Biochemist: The target is GTP cyclohydrolase 1 feedback regulatory protein from Neoptera: MSQSGNTCVGKLASVINDESYYYVGVKASPFATDCVVFGLNSDEILALSKRFPNSGSDVMNGTMIKGPPFSIINALAELGYRVICSTGEAEILWTLQREL

The starting design is a 94-residue minibinder: SRIAEALLLQVNERLRTNRPLREIFLEAIEEAGGDAKKIAERVEEKMKGMSMSPEIFEGYVFEGVIEKAARALGLSEAEELRRAFRELAERLPQ

Here is the predicted structure of the unmutated complex.
């Protein structure tokens, strides 16, 4: 009964479930000069505020970041995020994912 | 070392939800010991696979982690820690 019968199953589950993810959303029209970003923690807000001055205010359960959407998406990539999907037409929501 | 202990505290607190960056710092501290310059050099080496600009580094790492750790240190050690990571920031790609 000391045989480790569940090691292979734990290894497979570990490969699939070892990654935890954190998600943020960027919402703006494509030509916007400001975005609302959902899900940022305080450390991420501080980081983005260095590149995008006058940012970090709360707006409708999100954080206002003063910059065009792809500038903000590229800054989020520096924090480890990648865009995994987008939806919308006149106003787009980009969903981004990083590892925890 | 006081520097290593102060950094460990802030890394575990401030980077708790960013495992890749937290692991870089933990590895660097383990490898370098308590010397701020050596820790920063190891962090820089491990960060080469990342595309982090000086502005994002300033807010996320320097102000978010390093400065908070420095505030728990004496003046000489705090200056040494700040200098080491300020020099790292200056070497980051644009």
């Amino acid at each position: 009964m000391s045989q480790s019968g569940n090691t292979c199953v734990g290894k497979l589950a570990s490969v699939i479930n070892d990654e935890s993810y954190y998600y943020v959303g960027v919402k703006a029209s494509p030509f916007a000069t400001d975005c609302v970003v959902f899900g940022l923690n305080s450390d991420e807000i501080l980081a983005l505020s260095k590149r995008f001055p006058n940012s970090g205010s709360d707006v409708m359960n999100g954080t206002m970041i003063k910059g065009p959407p792809f500038s903000i998406i590229n800054a989020l990539a520096e924090l480890g995020y990648r865009v995994i999907c987008s939806t919308g037409e006149a106003e787009i929501l980009w969903t981004l994912q990083r590892e925890l | 070392s006081r520097i290593a202990e102060a950094l460990l505290l802030q890394v575990n607190e401030r980077l708790r939800t960013n495992r890749p960056l937290r692991e870089i710092f933990l590895e660097a501290i383990e490898e370098a010991g308590g010397d701020a310059k050596k820790i920063a050099e190891r962090v820089e080496e491990k960060m080469k696979g990342m595309s982090m600009s000086p502005e994002i580094f300033e807010g996320y790492v320097f102000e978010g982690v390093i400065e908070k750790a420095a505030r728990a240190l004496g003046l000489s050690e705090a200056e040494e820690l700040r200098r080491a990571f300020r020099e790292l920031a200056e070497r980051l790609p644009q």

Where do they meet?

Structural biologist: Binder helix 4 lies against a helical surface of the target, where hydrophobic A47, L48 and L79 sit among charged D43, E44, K50, R51 and E78. Binder residues around T17 reach target N41 and the tail, R98 to L100. All the complexes here are computed, and every outcome is a prediction drawn from them, not a measurement.

Biochemist: What does P20N+I56Q+Y60W do to the binder? P20 in helix 2 touches target E99, while I56 and Y60 in helix 4 cover the patch around target A47 and L79.

Structural biologist: Predicted affinity decreases, and no reliable pose emerges. Polar glutamine and bulky tryptophan may suit that patch poorly, but the edits' effects can't be separated.

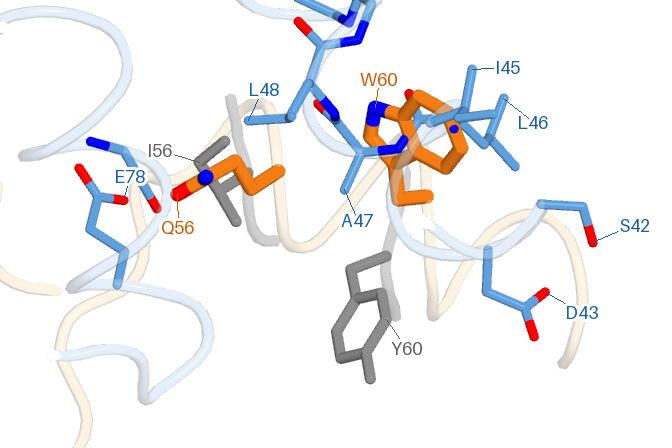
I56Q+Y60W is overlaid on the earlier pose near target D43, A47 and L48, with old side chains gray, new ones orange and target residues blue. In every panel, a dashed line is a polar contact in that particular model; a bond that most other predictions lack is treated as absent in the text.

Biochemist: And Y60V alone? The tyrosine rests against target D43, E44, A47 and L79.

Structural biologist: It decreases predicted affinity, leaving the binder's placement uncertain. Valine is probably too short to span the surface the ring covers.

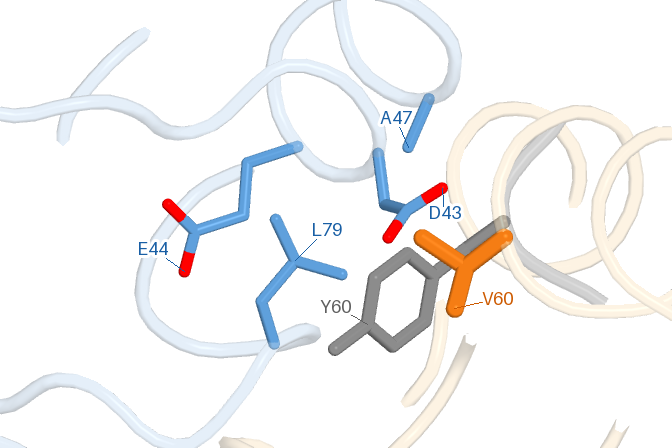
Y60V is overlaid on the earlier pose beside target D43, E44, A47 and L79.

Biochemist: What about T17V? This loop threonine hydrogen-bonds to target N41, makes a backbone hydrogen bond to R98 and touches L100.

Structural biologist: Predicted affinity is about unchanged, so the starting design remains the running best. The hydroxyl may be dispensable here, though the pose is too doubtful to show what valine does.

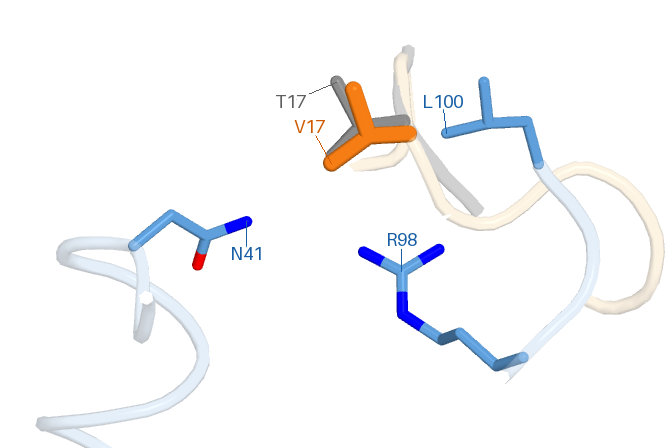
T17V is shown with target N41, R98 and L100.

Biochemist: Loop residue S53 hydrogen-bonds to target R51 and E78. How does S53Y fare?

Structural biologist: Predicted affinity decreases. There is no dependable pose, but a large ring plausibly can't fit where serine makes short polar contacts.

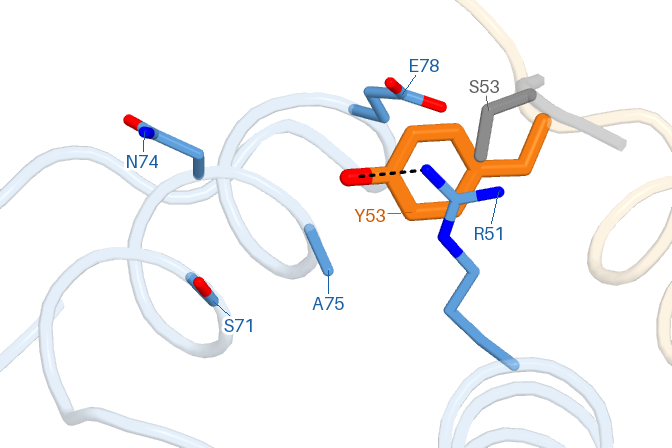
S53Y appears near target R51, N74, A75 and E78.

Biochemist: And E55Q, in helix 4, where the glutamate leans on target R51?

Structural biologist: Predicted affinity increases, and this variant becomes the running best. Q55 lies against both target K50 and R51. Charge attraction alone would favor glutamate beside those basic residues, so the gain may come from how the neutral amide packs.

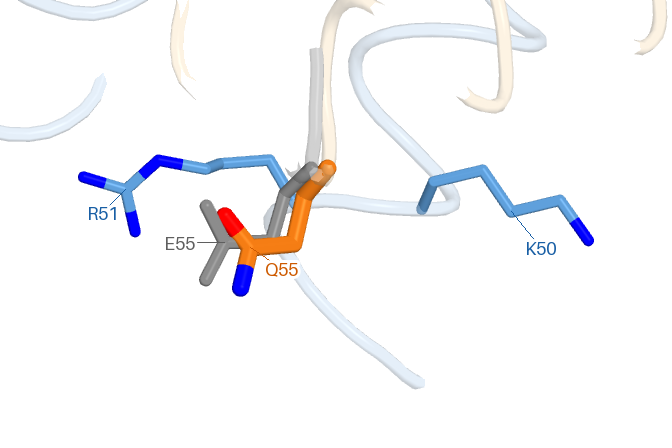
E55Q is shown beside target K50 and R51.

Biochemist: Building on that, what of T17S+M52K+E63W? T17 contacts target N41 and the tail, loop residue M52 grazes target E78, and E63 in helix 4 forms a salt bridge with target K50.

Structural biologist: Predicted affinity decreases sharply, with no trustworthy pose. Tryptophan cannot keep the salt bridge, which is one possible cause among the three edits.

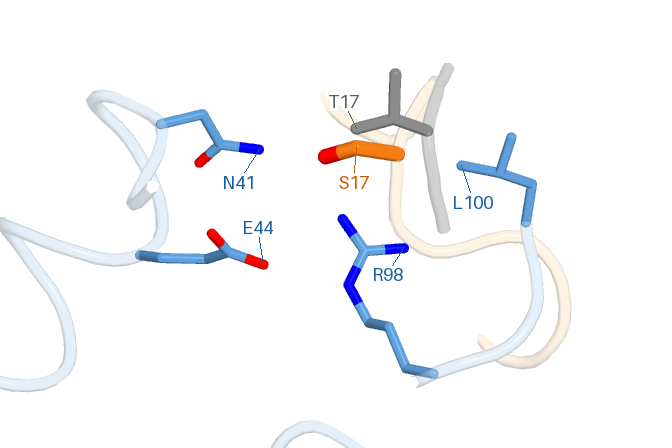
T17S is overlaid on the earlier pose near target N41, E44, R98 and L100.

Biochemist: How about R19V+S53R? R19 in helix 2 touches target L100, and S53 hydrogen-bonds to target E78.

Structural biologist: There is a large decrease in predicted affinity, and the arrangement is unresolved. Arginine might crowd the serine's spot or repel target R51, while valine may fall short of the tail.

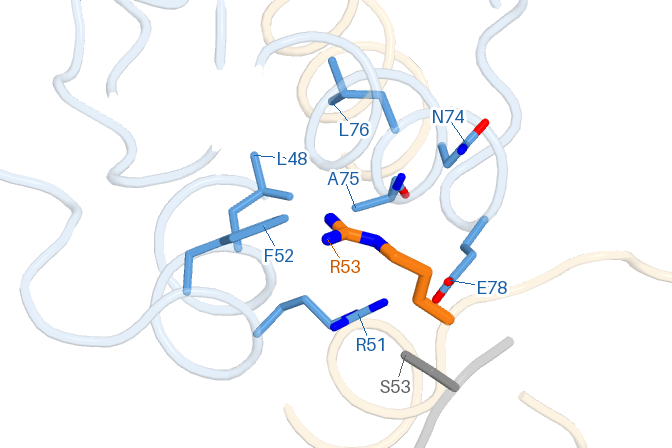
S53R is overlaid on the earlier pose near target R51, A75 and E78.

Biochemist: And R14H+R83K? R14 in helix 1 rests on target D43, while R83 in helix 5 has no lasting target contact.

Structural biologist: Predicted affinity holds roughly level, so neither edit is kept. H14 still rests on target D43, K83 makes no stable contact, and binder I56 loses touch with target R51.

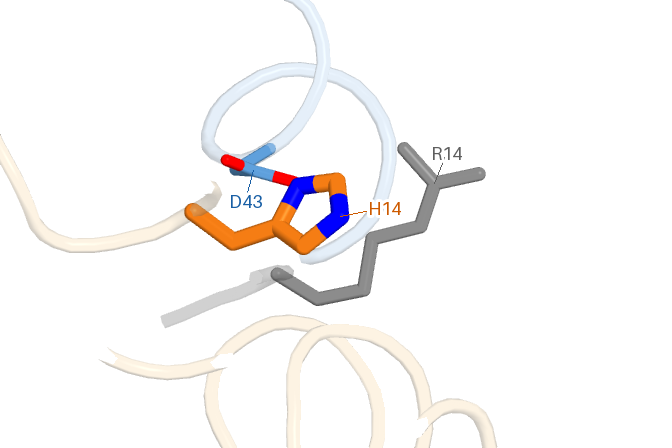
R14H is shown with target D43.

Biochemist: What about L9E+R14H+R16Q? R14 touches target D43, but neither L9 in helix 1 nor loop residue R16 consistently meets the target.

Structural biologist: This increases predicted affinity, and all three edits join the running best. H14 now hydrogen-bonds to target D43 as well as touching it, while E9 and Q16 stay off the interface. That bond may help, though the other edits also make the binder more negative and could contribute.

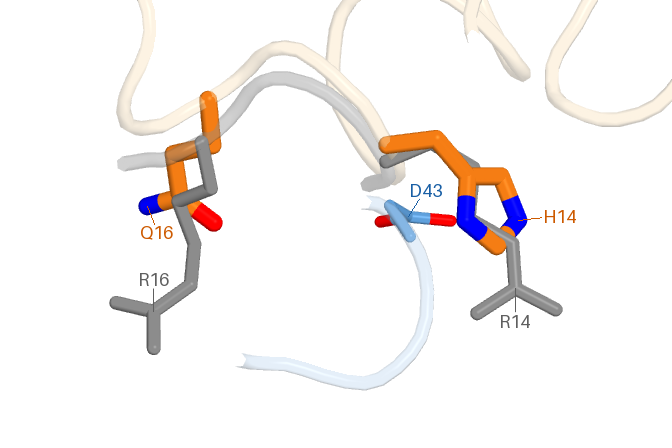
R14H+R16Q is shown with target D43.

Biochemist: And R83K by itself, at that helix 5 position with no regular target contact?

Structural biologist: Predicted affinity decreases. Lysine doesn't engage the target either, so the contacts offer no explanation.

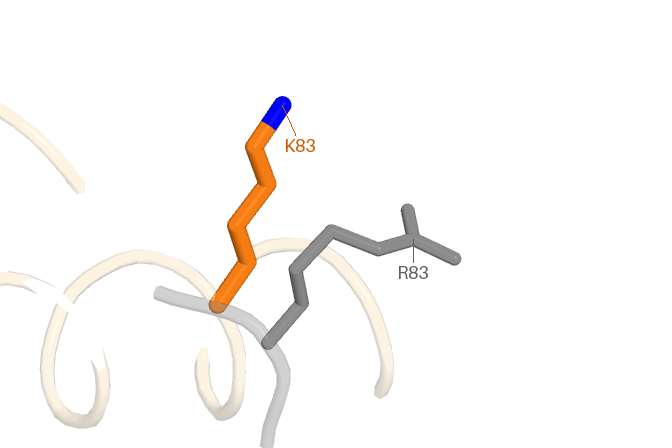
R83K is shown with no target residue close enough to draw.

Biochemist: What happens with M52R+E63W? M52 brushes target E78, and E63 lies against target K50 in a salt bridge.

Structural biologist: Predicted affinity decreases steeply, and the binder can't be placed reliably. Both variants containing E63W fare badly, suggesting the bridge matters, but both also put a positive charge at position 52.

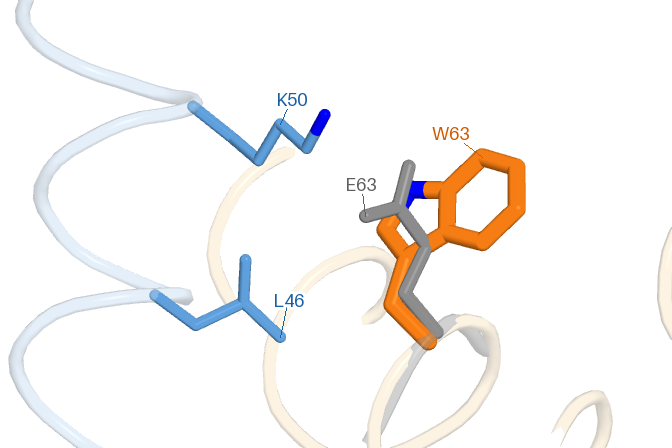
E63W is overlaid on the earlier pose beside target L46 and K50.

Biochemist: And S51R+Q55M+I56Y? Loop residue S51 skims target E78, Q55 touches target K50 and R51, and I56 nestles among target A47, L48, R51, E78 and L79.

Structural biologist: Predicted affinity decreases greatly, and the binder sits differently. Its new R51 rests on target E78, and M55 moves to target D43, E44 and A47. Y56 meets target L79, G80 and R98 and hydrogen-bonds to the E99 backbone. Perhaps tyrosine is too large for the isoleucine's niche, though no edit is isolated.

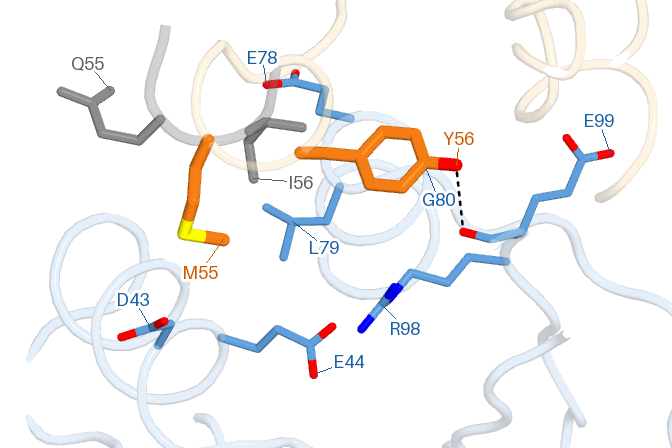
Q55M+I56Y is shown near target D43, E44, L79 and R98, with the old binder overlaid on the new pose.

Biochemist: What of T17I+R19S+M52A? T17 contacts target R98 and L100, R19 now forms a salt bridge with target E99, and M52 grazes target E78.

Structural biologist: A large decrease in predicted affinity follows, without a credible pose. Losing polar side-chain contacts to the target's tail is a reasonable guess at the cause.

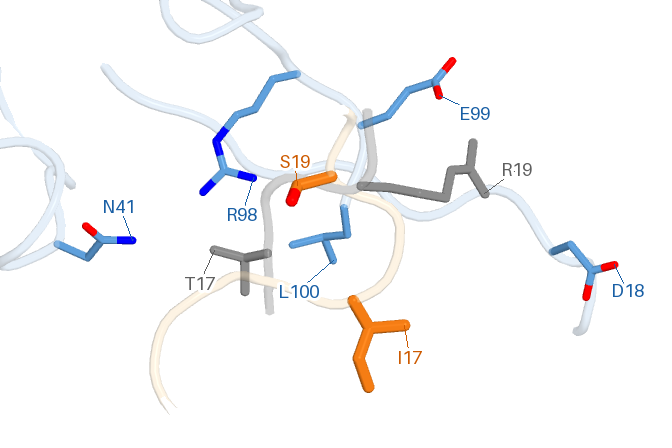
T17I+R19S is overlaid on the earlier pose near target N41, R98, E99 and L100.

Biochemist: And T17D+I56L? T17 hydrogen-bonds to target R98, and I56 occupies the patch around target A47, L48 and L79.

Structural biologist: Predicted affinity decreases markedly, and the docking is uncertain. Leucine is hydrophobic but branches differently, while aspartate brings a negative charge near target E44. Either could be responsible.

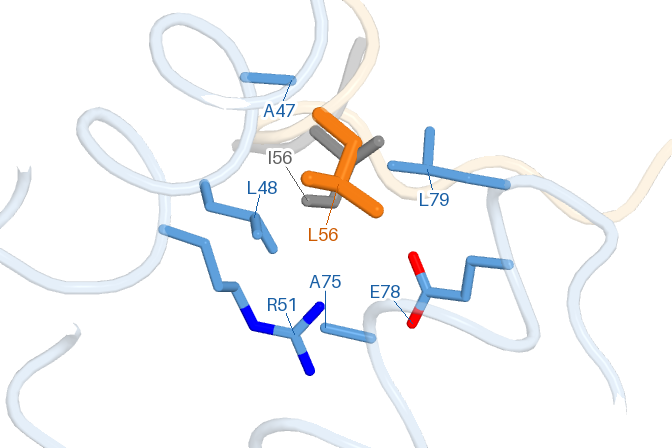
I56L appears among target A47, L48, R51, E78 and L79.

Biochemist: How does M52P+K68R do? M52 lightly touches target E78, and K68 in helix 4 forms a salt bridge with target D43.

Structural biologist: It strongly decreases predicted affinity, leaving no convincing pose. Arginine keeps the charge, so I suspect proline distorts the loop, but K68R can't be excluded.

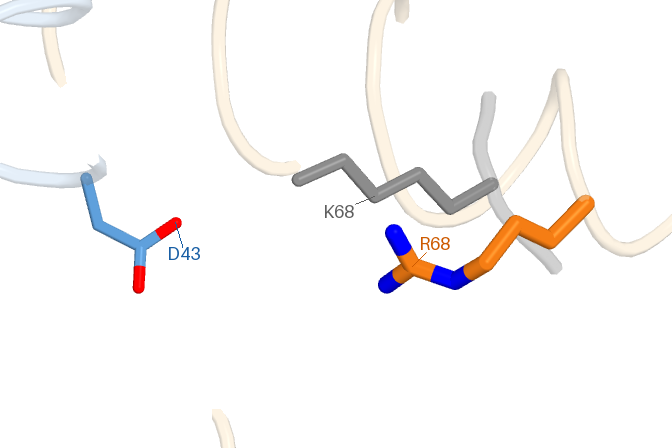
K68R is overlaid on the earlier pose beside target D43.

Biochemist: What about N18S+L26R? Loop residue N18 hydrogen-bonds to the backbone of target L79, and L26 in helix 2 has no persistent target contact.

Structural biologist: Predicted affinity increases greatly, making this the running best. S18 only brushes target L79, and R26 stays off the interface. Binder Q16 gains a backbone hydrogen bond to target R98, and T17 now touches and hydrogen-bonds to target E44. In exchange, T17 gives up a hydrogen bond to target R98 and contact with L100, and Q55 leaves target K50. The smaller serine may let the loop settle better, though L26R could also matter.

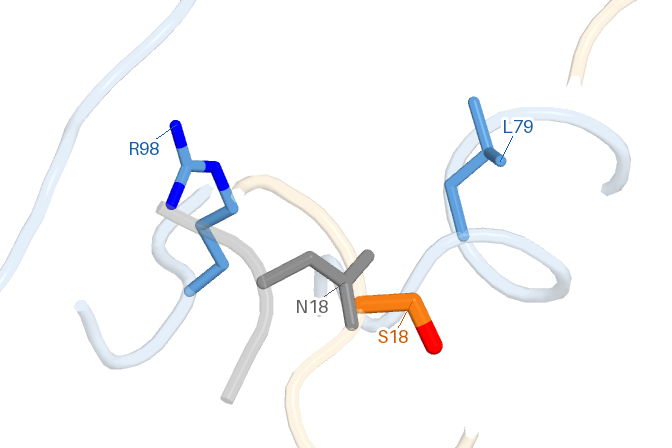
N18S is shown with target L79 and R98.

Biochemist: And E13A+R19K+S53T? E13 in helix 1 skims target D43, R19 pairs with target E99 and hydrogen-bonds to the L100 backbone, and S53 hydrogen-bonds to target E78.

Structural biologist: Predicted affinity decreases sharply. A13 loses contact, K19 scarcely reaches target E99, and T17 loses its bond to target N41. T53 keeps the bonds to target E78 and adds one to R51, and binder K68 gains a salt bridge with target D43. A looser hold on the tail may outweigh those gains.

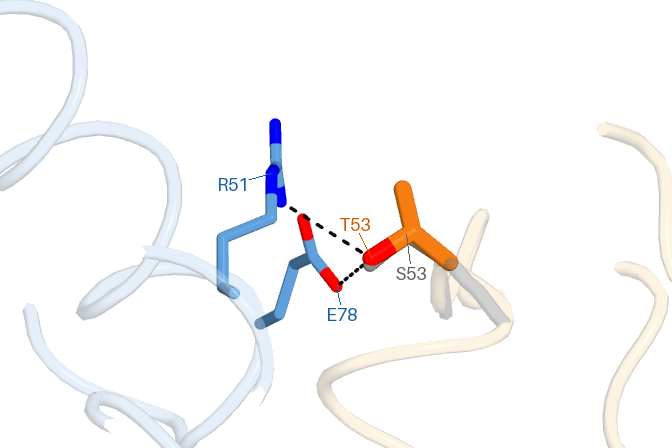
S53T is shown with target R51 and E78.

Biochemist: What does H14R+L75E do? H14 touches and hydrogen-bonds to target D43, while L75 in helix 5 makes no sustained target contact.

Structural biologist: The decrease in predicted affinity is large. R14 only grazes target D43, E75 stays off the interface, and T17 loses its bond to target N41. That fits a useful role for histidine, though replacing leucine with a charge could also disturb the binder's fold.

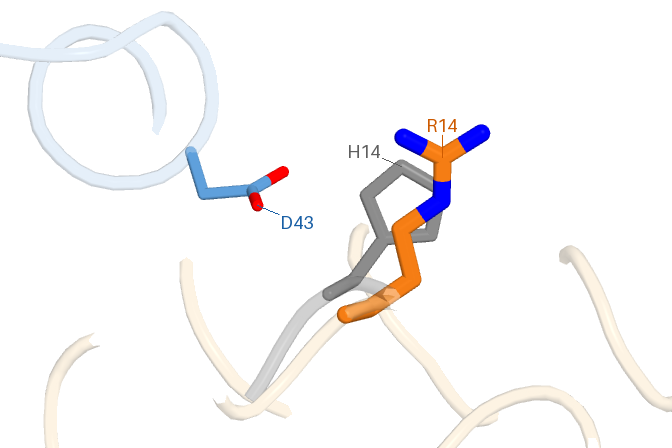
H14R is shown beside target D43.

Biochemist: And I56P? The isoleucine sits against target A47, R51, E78 and L79.

Structural biologist: Predicted affinity decreases steeply, with no well-defined pose. Proline probably both disrupts helix 4 and removes hydrophobic packing.

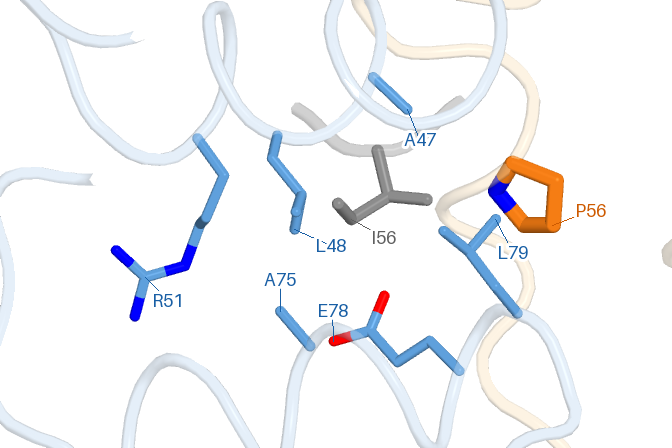
I56P is overlaid on the earlier pose among target A47, R51, E78 and L79.

Biochemist: Which design comes out best overall?

Structural biologist: The one carrying L9E+R14H+R16Q+N18S+L26R+E55Q. Its predicted affinity is far above the starting design's, and its interface is modelled with confidence.

Its sequence is: SRIAEALLEQVNEHLQTSRPLREIFREAIEEAGGDAKKIAERVEEKMKGMSMSPQIFEGYVFEGVIEKAARALGLSEAEELRRAFRELAERLPQ

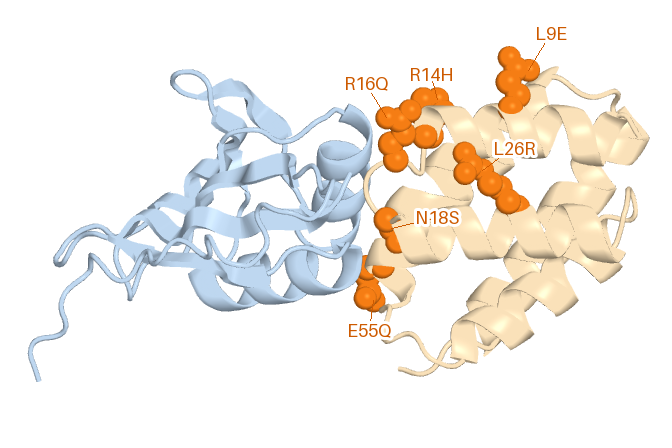
The whole final complex shows the target in pale blue and the binder in pale orange, with side chains that differ from the start as orange spheres.

Biochemist: So what does this target want from a binder?

Structural biologist: The predictions favor a closely fitted hydrophobic center, with isoleucine at binder position 56 and tyrosine at 60 covering target A47 and L79. Beside it, they favor a small hydrogen-bonding serine at 53 for target E78, and neutral glutamine over glutamate at 55 against target R51.

Other preferences rest mainly on combined edits and are less certain: glutamate at 63 for target K50, histidine at 14 for target D43, and arginine at 19 for target E99 and L100. The favored loop has a small serine at 18, with the Q16 backbone bonding to target R98 and T17 to target N41 and E44, although valine at 17 makes little difference in the starting design.

The predictions argue against proline at 56, a short side chain at 60 and bulk at 53. Every variant that replaces M52, I56, R19 or E63 loses predicted affinity, so those are best left alone. Even a conservative edit away from the interface, such as R83K, can carry a predicted cost.